Client: I have two sequences to start from. The target is an EVE domain-containing protein from bacteria, possibly just one domain of it, and the binder is a 73-residue minibinder.
Target: MNYWLMKSEPQTYSISDLDRDRTTIWDGVRNYQARNYLRQMQVGDLAFFYHSNATPPGIVGLMRVVTPEVIDPTQFDSSSPYYDPKSDSHSPRWYTVKVEFVKVFPRFISLPTLKQKFSPEELGVVKQGNRLSVMPVTEAIAQRILALAQ
Starting binder: SEEVRRKRARTIDMVNEAMRVLNALGSDSREAKIAEVQLKLLMDNALETDDPEEFDDVYDHAALLLAQVRAMQ

Predicted structure:
Amino acid sequence: MNYWLMKSEPQTYSISDLDRDRTTIWDGVRNYQARNYLRQMQVGDLAFFYHSNATPPGIVGLMRVVTPEVIDPTQFDSSSPYYDPKSDSHSPRWYTVKVEFVKVFPRFISLPTLKQKFSPEELGVVKQGNRLSVMPVTEAIAQRILALAQ
Amino acid sequence: SEEVRRKRARTIDMVNEAMRVLNALGSDSREAKIAEVQLKLLMDNALETDDPEEFDDVYDHAALLLAQVRAMQ
């Protein structure tokens, strides 16, 4: 079992939306590095739900991978900003996962708090200039995040 | 690699030119709004992709999107 951190803008899809829906396909990822991380995920992996583009941004809760290697349907929709005309159903370029809601944390962990507690080498989301919306978190760092969230 | 580094510079130039053309259009059309999102995603990939084969796709997409934005004029 591995740990991840995944960013979503709460105006687009929040942890409350995931709680309502119970599961969702994590669509719209078009960064190659982030897609490659999504493809490494396995059933049962845990992901910190991070609200980006918020005041302040930070970790709000936890979700679990329930289906790996999901074809991202938005790549085929010509009306979507995530459309990829090079992709076709026989050779999809964009894969993601389905996740399920686990919990909203009792304590919100703001990005300023994460920067105080972790170095960029320990946690990629605190790195200056970070653009990745999907990143691995080591078990040791994940346990420290979970302790902060209590 | 040196080849990816050179393609990165060319790709960033194409994305910046496409952004300039799109901004000069001043359009609020759905097509223009979609192109703006696509250009921002493409810049992120241009800055963060290191694999040569993946970078070839980034480069090709930038060229196609620049042509598409120019056709909106």
Where do they meet?

Consultant: The binder lays its second and third helices on a patch of target loops: R30 and N31, P81 to K86, R93 and R131, with Y32 and R35 on a neighbouring target helix. On the binder's helix 2, I34 and V37 rest on the target's P81, L41 on Y82, and D44 pairs with R131. N45 hydrogen-bonds to the backbone of R30 and Y32, while L47 and E48 lie against R131. On helix 3, E54 pairs with R35 and covers Y32, V58 also covers Y32, D57 pairs with K86 and R93, and D60 with K86. Everything here, structures and binding effects alike, is computed; none of it is measured.

Client: The first variant carries R30K, Q38H and L47Y. In the starting binder, R30 just grazes the target's S79, Q38 brushes S80, P81 and Y83, and L47 packs against R131. Does this make the binder stickier?

Consultant: No, the prediction is about equally sticky, so the starting design stays the reference. K30 still grazes S79, H38 hydrogen-bonds to the backbone of P81, and Y47 still covers R131. The binder's V37 loses P81 and D60 loses its salt bridge to K86. R30K keeps the positive charge, which may be part of why little changes.

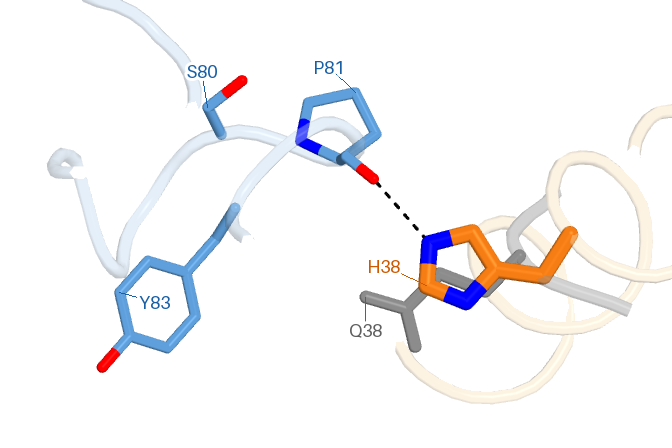
Close-up of Q38H, with the old side chain in gray, the new one in orange and the target's S80, P81 and Y83 in blue. Dashes in these pictures mark polar contacts in a single prediction; only those that persist from model to model count as bonds in the text.

Client: Next, L47M with E54D. L47 sits on the target's R131; E54 packs on Y32 and pairs with R35. Improves, impairs or maintains?

Consultant: Likely maintains, by the prediction, and the reference is unchanged. M47 still lies on R131, and D54 keeps both the Y32 contact and the R35 salt bridge. Aspartate is shorter than glutamate but carries the same charge, which probably suffices here.

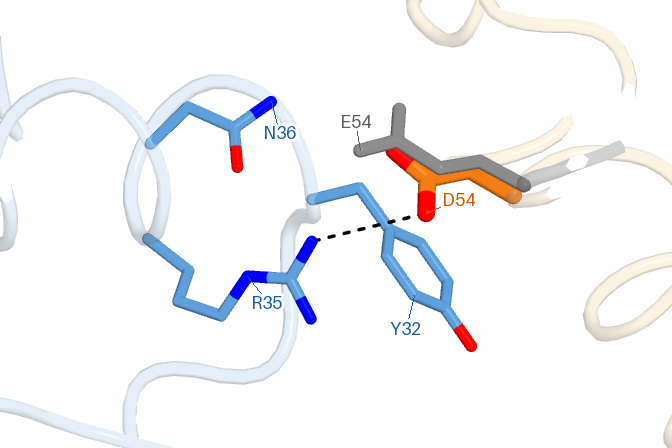
Close-up of E54D, with the target's Y32, R35 and N36.

Client: Now Q38L, E48D and E54D together. Q38 brushes S80, P81 and Y83, E48 packs on R131, and E54 holds Y32 and R35. How does binding shift, if at all?

Consultant: It shifts sharply downward in the prediction, so the reference stays. The modelled complex no longer settles into an arrangement worth trusting, so there are no new contacts to read. E54D is tolerated beside L47M, which points suspicion at Q38L or E48D. Q38L swaps a polar side chain for a greasy one, but this variant can't separate the two.

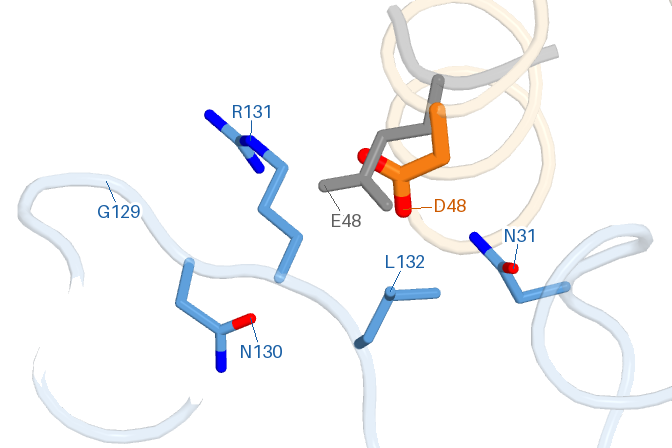
Close-up of E48D, the variant laid onto the earlier design's pose, with the target's N31, G129, N130, R131 and L132.

Client: And L41M with E54R? L41 packs on the target's Y82, and E54 is the residue paired with R35. Does that affect binding?

Consultant: It seems to: predicted binding weakens greatly, and the reference holds. Again the model gives no dependable placement. E54R puts a positive charge where a negative one faced the target's R35, so repulsion is a plausible cause, though L41M may contribute.

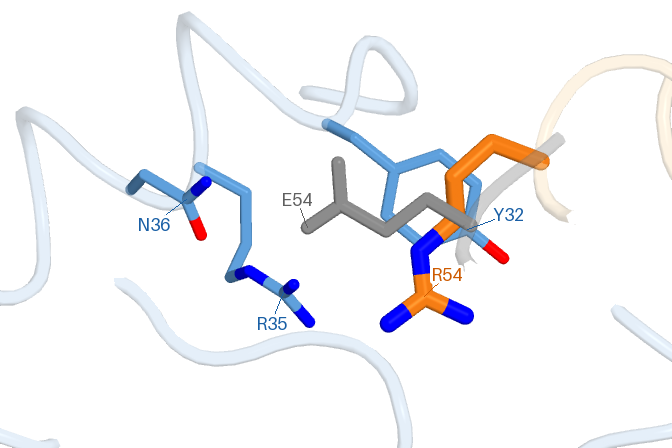
Close-up of E54R, with the target's Y32, R35 and N36.

Client: Same two positions, different swaps: L41F and E54Q. Stickier?

Consultant: Yes, much stickier by prediction, and this variant becomes the reference. F41 packs on the target's R30 as well as Y82. Q54 gives up the salt bridge to R35 but still covers Y32. Elsewhere, V37 reaches Y82, K40 pairs with the target's E9, and N45 loses its packing on N31. The larger aromatic ring at 41 probably helps, but the two swaps come together, so neither earns the credit alone.

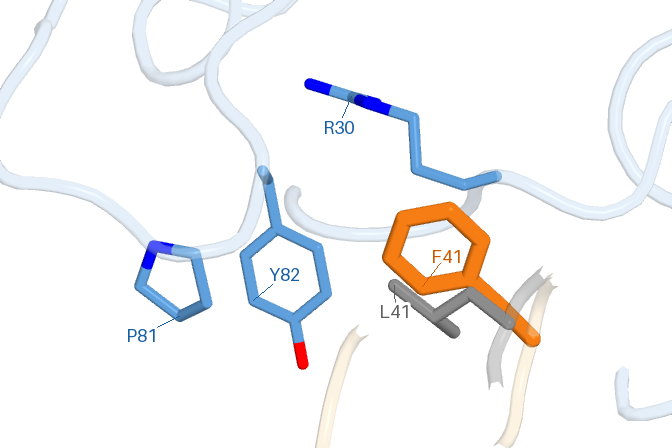
Close-up of L41F, with the target's R30, P81 and Y82.

Client: On that new reference, take L47D and E48D. L47 packs on R131, and E48 now hydrogen-bonds to the target's N31. Improves, impairs or maintains?

Consultant: Likely maintains, so the reference stays put. D47 only grazes R131, D48 keeps the bond to N31, and K40 loses its salt bridge to the target's E9. Position 47 seems forgiving, since tyrosine, methionine and aspartate all come through in variants predicted to hold level.

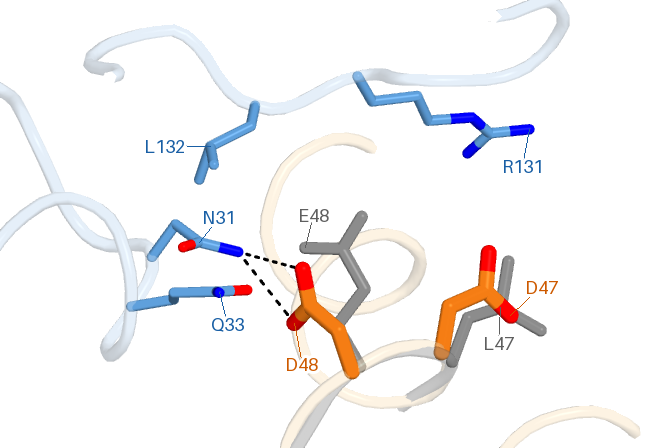
Close-up of L47D and E48D, with the target's N31, Q33, R131 and L132.

Client: What about F41T with E48D? F41 packs on R30 and Y82, and E48 bonds to N31. Which way does binding shift?

Consultant: Steeply downward, according to the prediction; the reference is kept. T41 touches R30 but not Y82, D48 merely brushes N31 and R131, and K40 again loses E9. Because E48D is tolerated beside L47D on this same reference, F41T is the likelier culprit: threonine is small and has no ring to cover Y82.

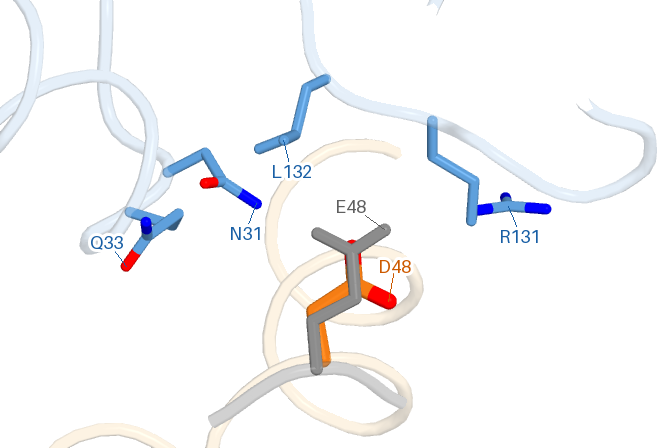
Close-up of E48D, with the target's N31, Q33, R131 and L132.

Client: Then put leucine back with F41L, and add T49V. T49, in the loop between helices, just grazes the target's Y32. Does this affect binding?

Consultant: It seems to: binding is predicted to weaken greatly, and the reference remains. No trustworthy pose emerges. The result fits a preference for the larger aromatic side chain at 41, although T49V also removes a polar group and can't be ruled out.

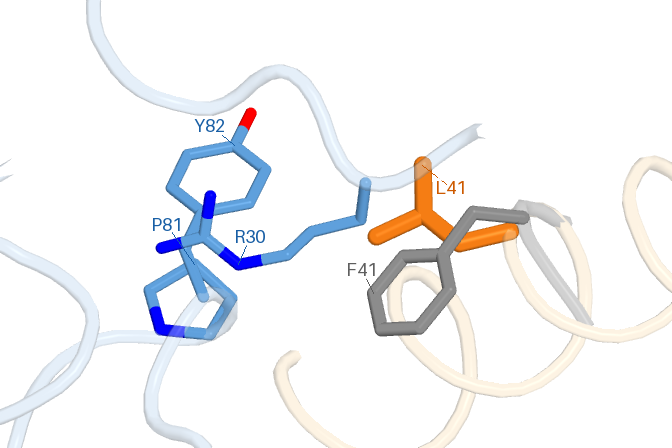
Close-up of F41L, with the target's R30, P81 and Y82.

Client: A triple: F41M, D44N and N45A. F41 covers R30 and Y82, D44 pairs with R131, and N45 bonds to the backbone of R30 and Y32 while packing on Y32. Stickier?

Consultant: No, far less sticky in the prediction, so nothing carries forward. The model can't place this variant convincingly. The swaps remove a ring, a negative charge facing R131 and a hydrogen-bonding side chain. Any of these could hurt, and the variant doesn't say which matters most.

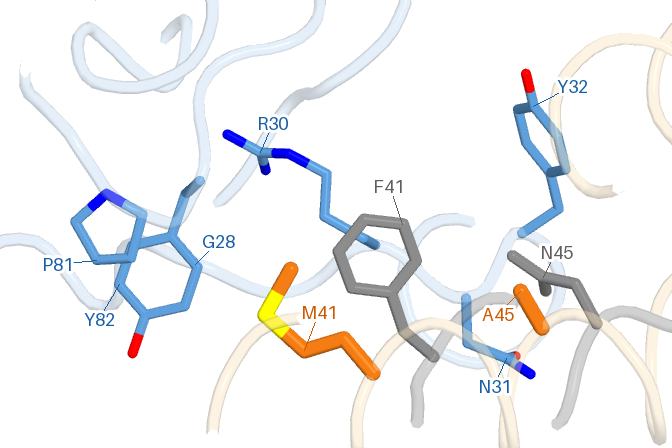
Close-up of F41M and N45A, with the target's G28, R30, N31, Y32, P81 and Y82.

Client: V37R, E48D and A67R next. V37 packs on the target's P81 and Y82, E48 bonds to N31, and A67 has no steady target contact. Improves, impairs or maintains?

Consultant: Likely impairs, and by a wide margin; the reference stands. R37 keeps P81 but loses Y82. D48 holds N31 and even gains a salt bridge to R131, R67 still touches nothing steadily, and K40 loses E9. V37R puts a large charged side chain where a small greasy one sat, which may be the trouble, but these contacts don't account for so large a drop.

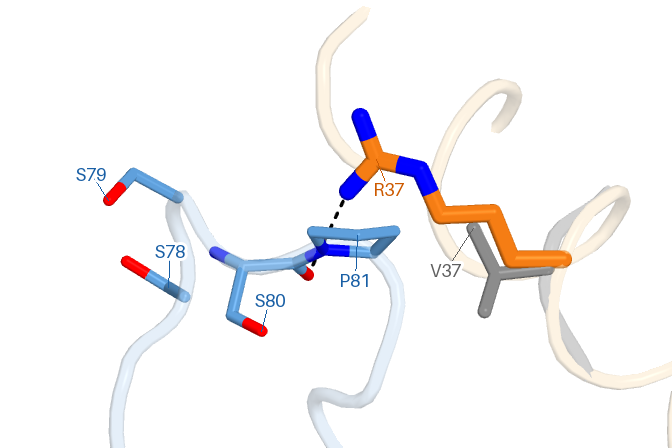
Close-up of V37R, the old binder laid onto the new pose, with the target's S78, S79, S80 and P81.

Client: R30M with Q54M. In this reference R30 hydrogen-bonds to the backbone of S79, and Q54 packs on Y32. How does binding shift?

Consultant: It shifts downward, a plain loss by prediction, and the reference stays. M30 has no steady contact with the target, while M54 still covers Y32. Methionine's side chain can't replace arginine's hydrogen bond, so R30M is a reasonable suspect, but Q54M isn't cleared.

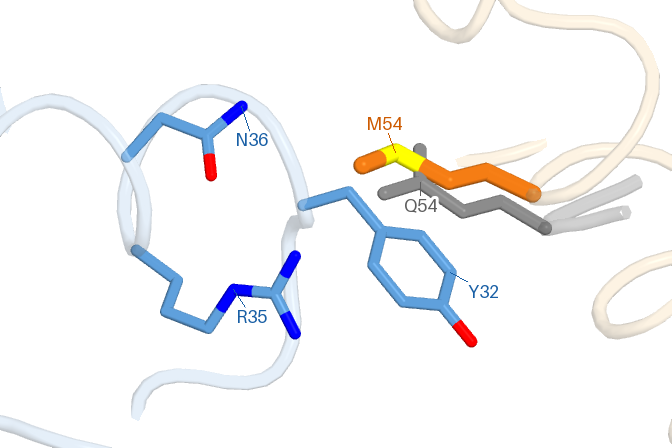
Close-up of Q54M, with the target's Y32, R35 and N36.

Client: R30Q, D44K and E48D. R30 bonds to S79's backbone, D44 packs on and pairs with R131, and E48 bonds to N31. Does this affect binding?

Consultant: It seems to: predicted binding weakens greatly, leaving the reference in place. The model finds no reliable arrangement. D44K sets a positive charge against the target's R131, and like charges repel, so that swap is a natural suspect. R30Q may add to it.

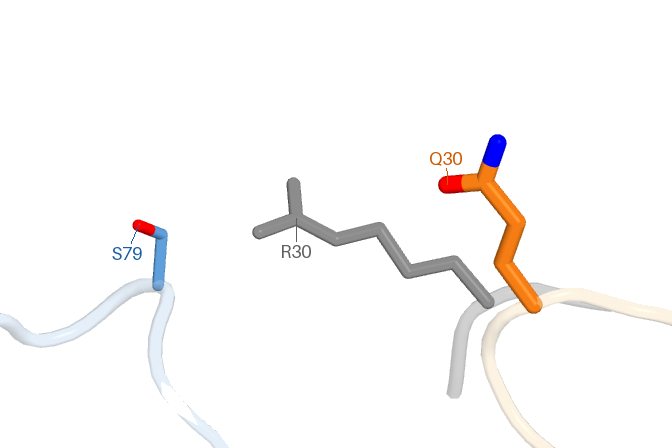
Close-up of R30Q, the variant laid onto the earlier design's pose, with the target's S79.

Client: V37R again, now with F41H and E48M. V37 covers P81 and Y82, F41 covers R30 and Y82, and E48 bonds to N31. Stickier?

Consultant: No, much less sticky as predicted, and the reference is untouched. The binder's placement is too uncertain to interpret. E48M discards a negative charge near R131, but with three contact residues changed at once, the blame can't be divided.

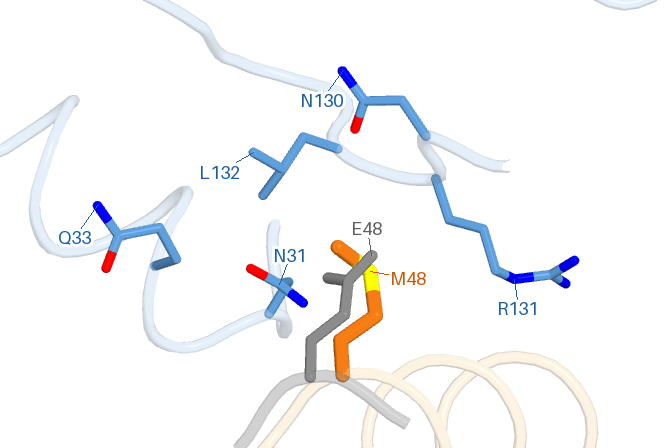
Close-up of E48M, with the target's N31, Q33, N130, R131 and L132.

Client: A9E, I34N and V69L. I34 packs on the target's P81; A9 and V69 have no steady target contact. Improves, impairs or maintains?

Consultant: Likely improves, and the variant becomes the new reference. N34 still packs on P81 and adds a hydrogen bond to the backbone of S79. H61 and L64 now pack on the target's P85, while K40 loses E9, F41 loses Y82 and L47 loses its packing on R131. E9 and L69 on the binder still touch nothing steadily. The polar side chain at 34 plausibly helps through its new bond, though the other two swaps aren't tested apart from it.

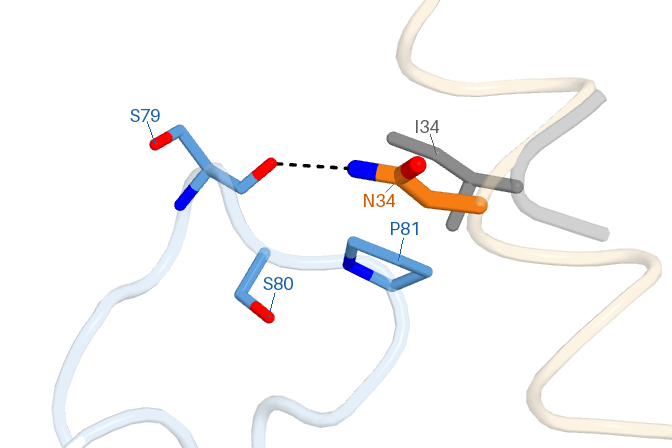
Close-up of I34N, with the target's S79, S80 and P81.

Client: On this reference, V37R with D44K. V37 packs on P81 and Y82, and D44 is paired with R131. Which way does binding shift?

Consultant: Far downward in the prediction, so the reference holds. No dependable pose comes out. As before, D44K brings a positive charge to the target's R131, a likely source of repulsion, with V37R a second suspect.

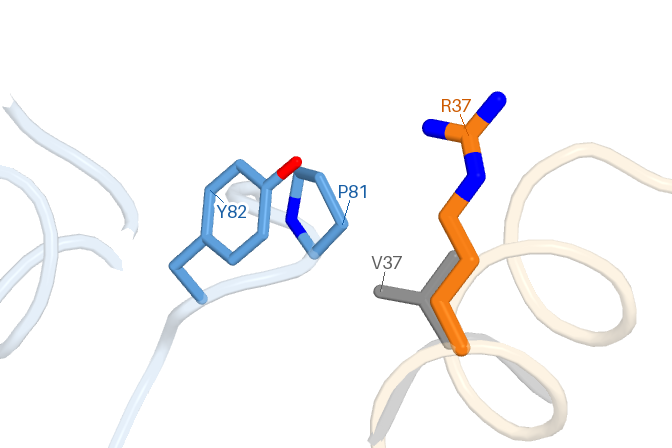
Close-up of V37R, the variant laid onto the earlier design's pose, with the target's P81 and Y82.

Client: V37R with L47D and E48D? V37 covers P81 and Y82, L47 now only grazes R131, and E48 bonds to N31. Does this affect binding?

Consultant: It seems to: binding is predicted to weaken, plainly though not drastically, and the reference stays. R37 packs on P81 and hydrogen-bonds to Y82, D47 and D48 both pair with R131, and D48 keeps N31. Q38 loses its bond to P81's backbone. The contact picture looks rich, so it doesn't explain the loss. L47D and E48D together hold level on the previous reference, which makes V37R the likely cause.

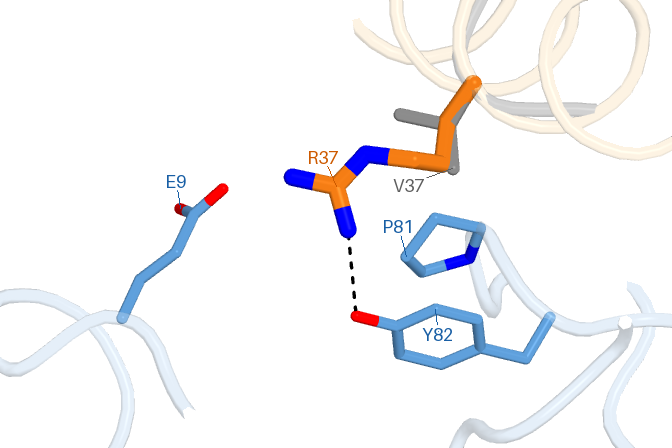
Close-up of V37R, with the target's E9, P81 and Y82.

Client: V37R with N45Q. N45 bonds to the backbone of R30 and Y32 and packs on Y32. Stickier?

Consultant: No, less sticky by prediction, and the reference is kept. R37 packs on P81 and bonds to S79's backbone, the bond N34 held before; N34 now packs on S79 instead of P81. Q45 packs on R30 but loses both backbone bonds and Y32. Q38 trades its bond to P81's backbone for one to S78's and packs on Y83. Glutamine is longer than asparagine, which may disturb that fit, but V37R is present too.

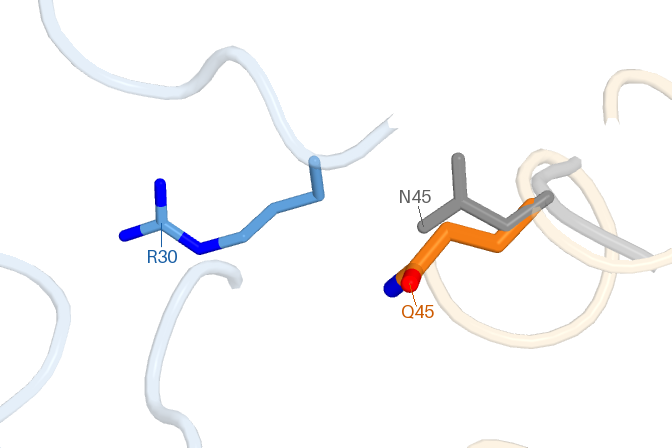
Close-up of N45Q, the old binder laid onto the new pose, with the target's R30.

Client: R30D, F41W and V58K. R30 packs on S79, F41 on R30, and V58 on Y32. Improves, impairs or maintains?

Consultant: Likely impairs, heavily, so the reference remains. D30 loses S79, and K58 only brushes Y32. W41 packs on R30 and D84 and bonds to P81's backbone, but Q38 loses its own bond there and N45 loses the one to Y32's backbone. V58K replaces a greasy contact with a charged one, a possible cause, but the three swaps can't be told apart.

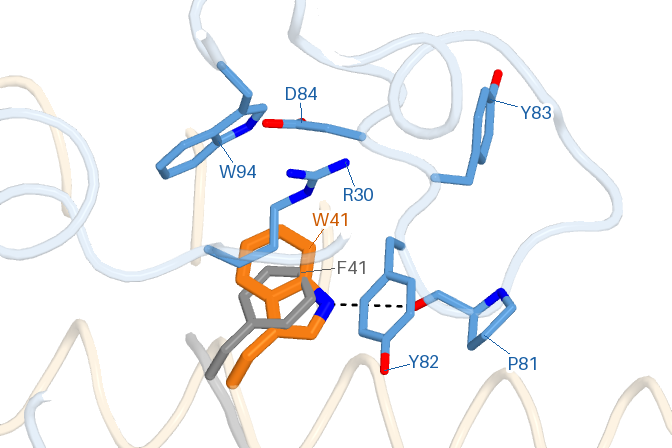
Close-up of F41W, with the target's R30, P81, Y82, Y83, D84 and W94.

Client: So which design ends up on top?

Consultant: The reference that carries A9E, I34N, L41F, E54Q and V69L. It is predicted to bind far better than the starting design.
Best design: SEEVRRKRERTIDMVNEAMRVLNALGSDSREAKNAEVQLKFLMDNALETDDPEQFDDVYDHAALLLAQLRAMQ

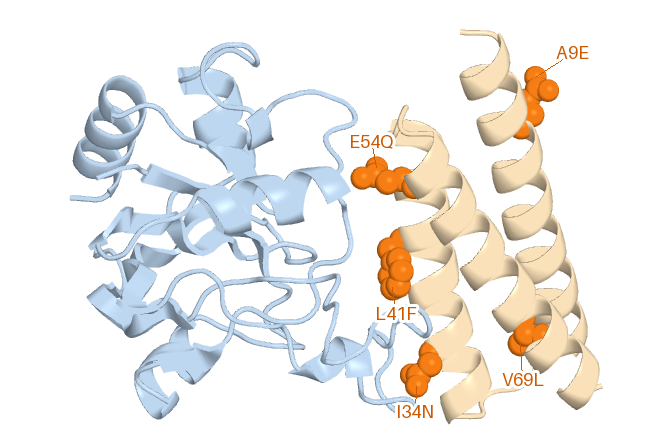
The whole final complex, with the target in pale blue, the binder in pale orange and the side chains that differ from the start as orange spheres.

Client: What does this target want from a binder, then?

Consultant: The predictions favor a second helix that is greasy and aromatic in the middle, with polar and negative side chains around it. Position 41 favors phenylalanine: leucine, methionine, threonine, histidine and tryptophan all appear in variants that fall far behind, with threonine the clearest case. Position 37 favors valine over P81 and Y82; arginine there accompanies a loss all five times. Position 44 favors aspartate facing R131, so avoid lysine, and probably asparagine. Position 45 favors asparagine for the backbone of R30 and Y32, though its replacements never appear alone. Position 34 seems to favor a polar asparagine that reaches S79 while staying on P81.

At position 30, keep a positive charge: lysine holds level, while methionine, glutamine and aspartate all sit in losing variants. Position 48 accepts aspartate for glutamate, but methionine is doubtful. Position 47 is tolerant. On helix 3, position 54 should cover Y32, with glutamine in the best design, aspartate tolerated earlier and arginine best avoided near R35. V58 is worth keeping greasy against Y32. D57 and D60 supply negative charge to K86 and R93, but neither is ever swapped, so their value is inferred from contacts alone.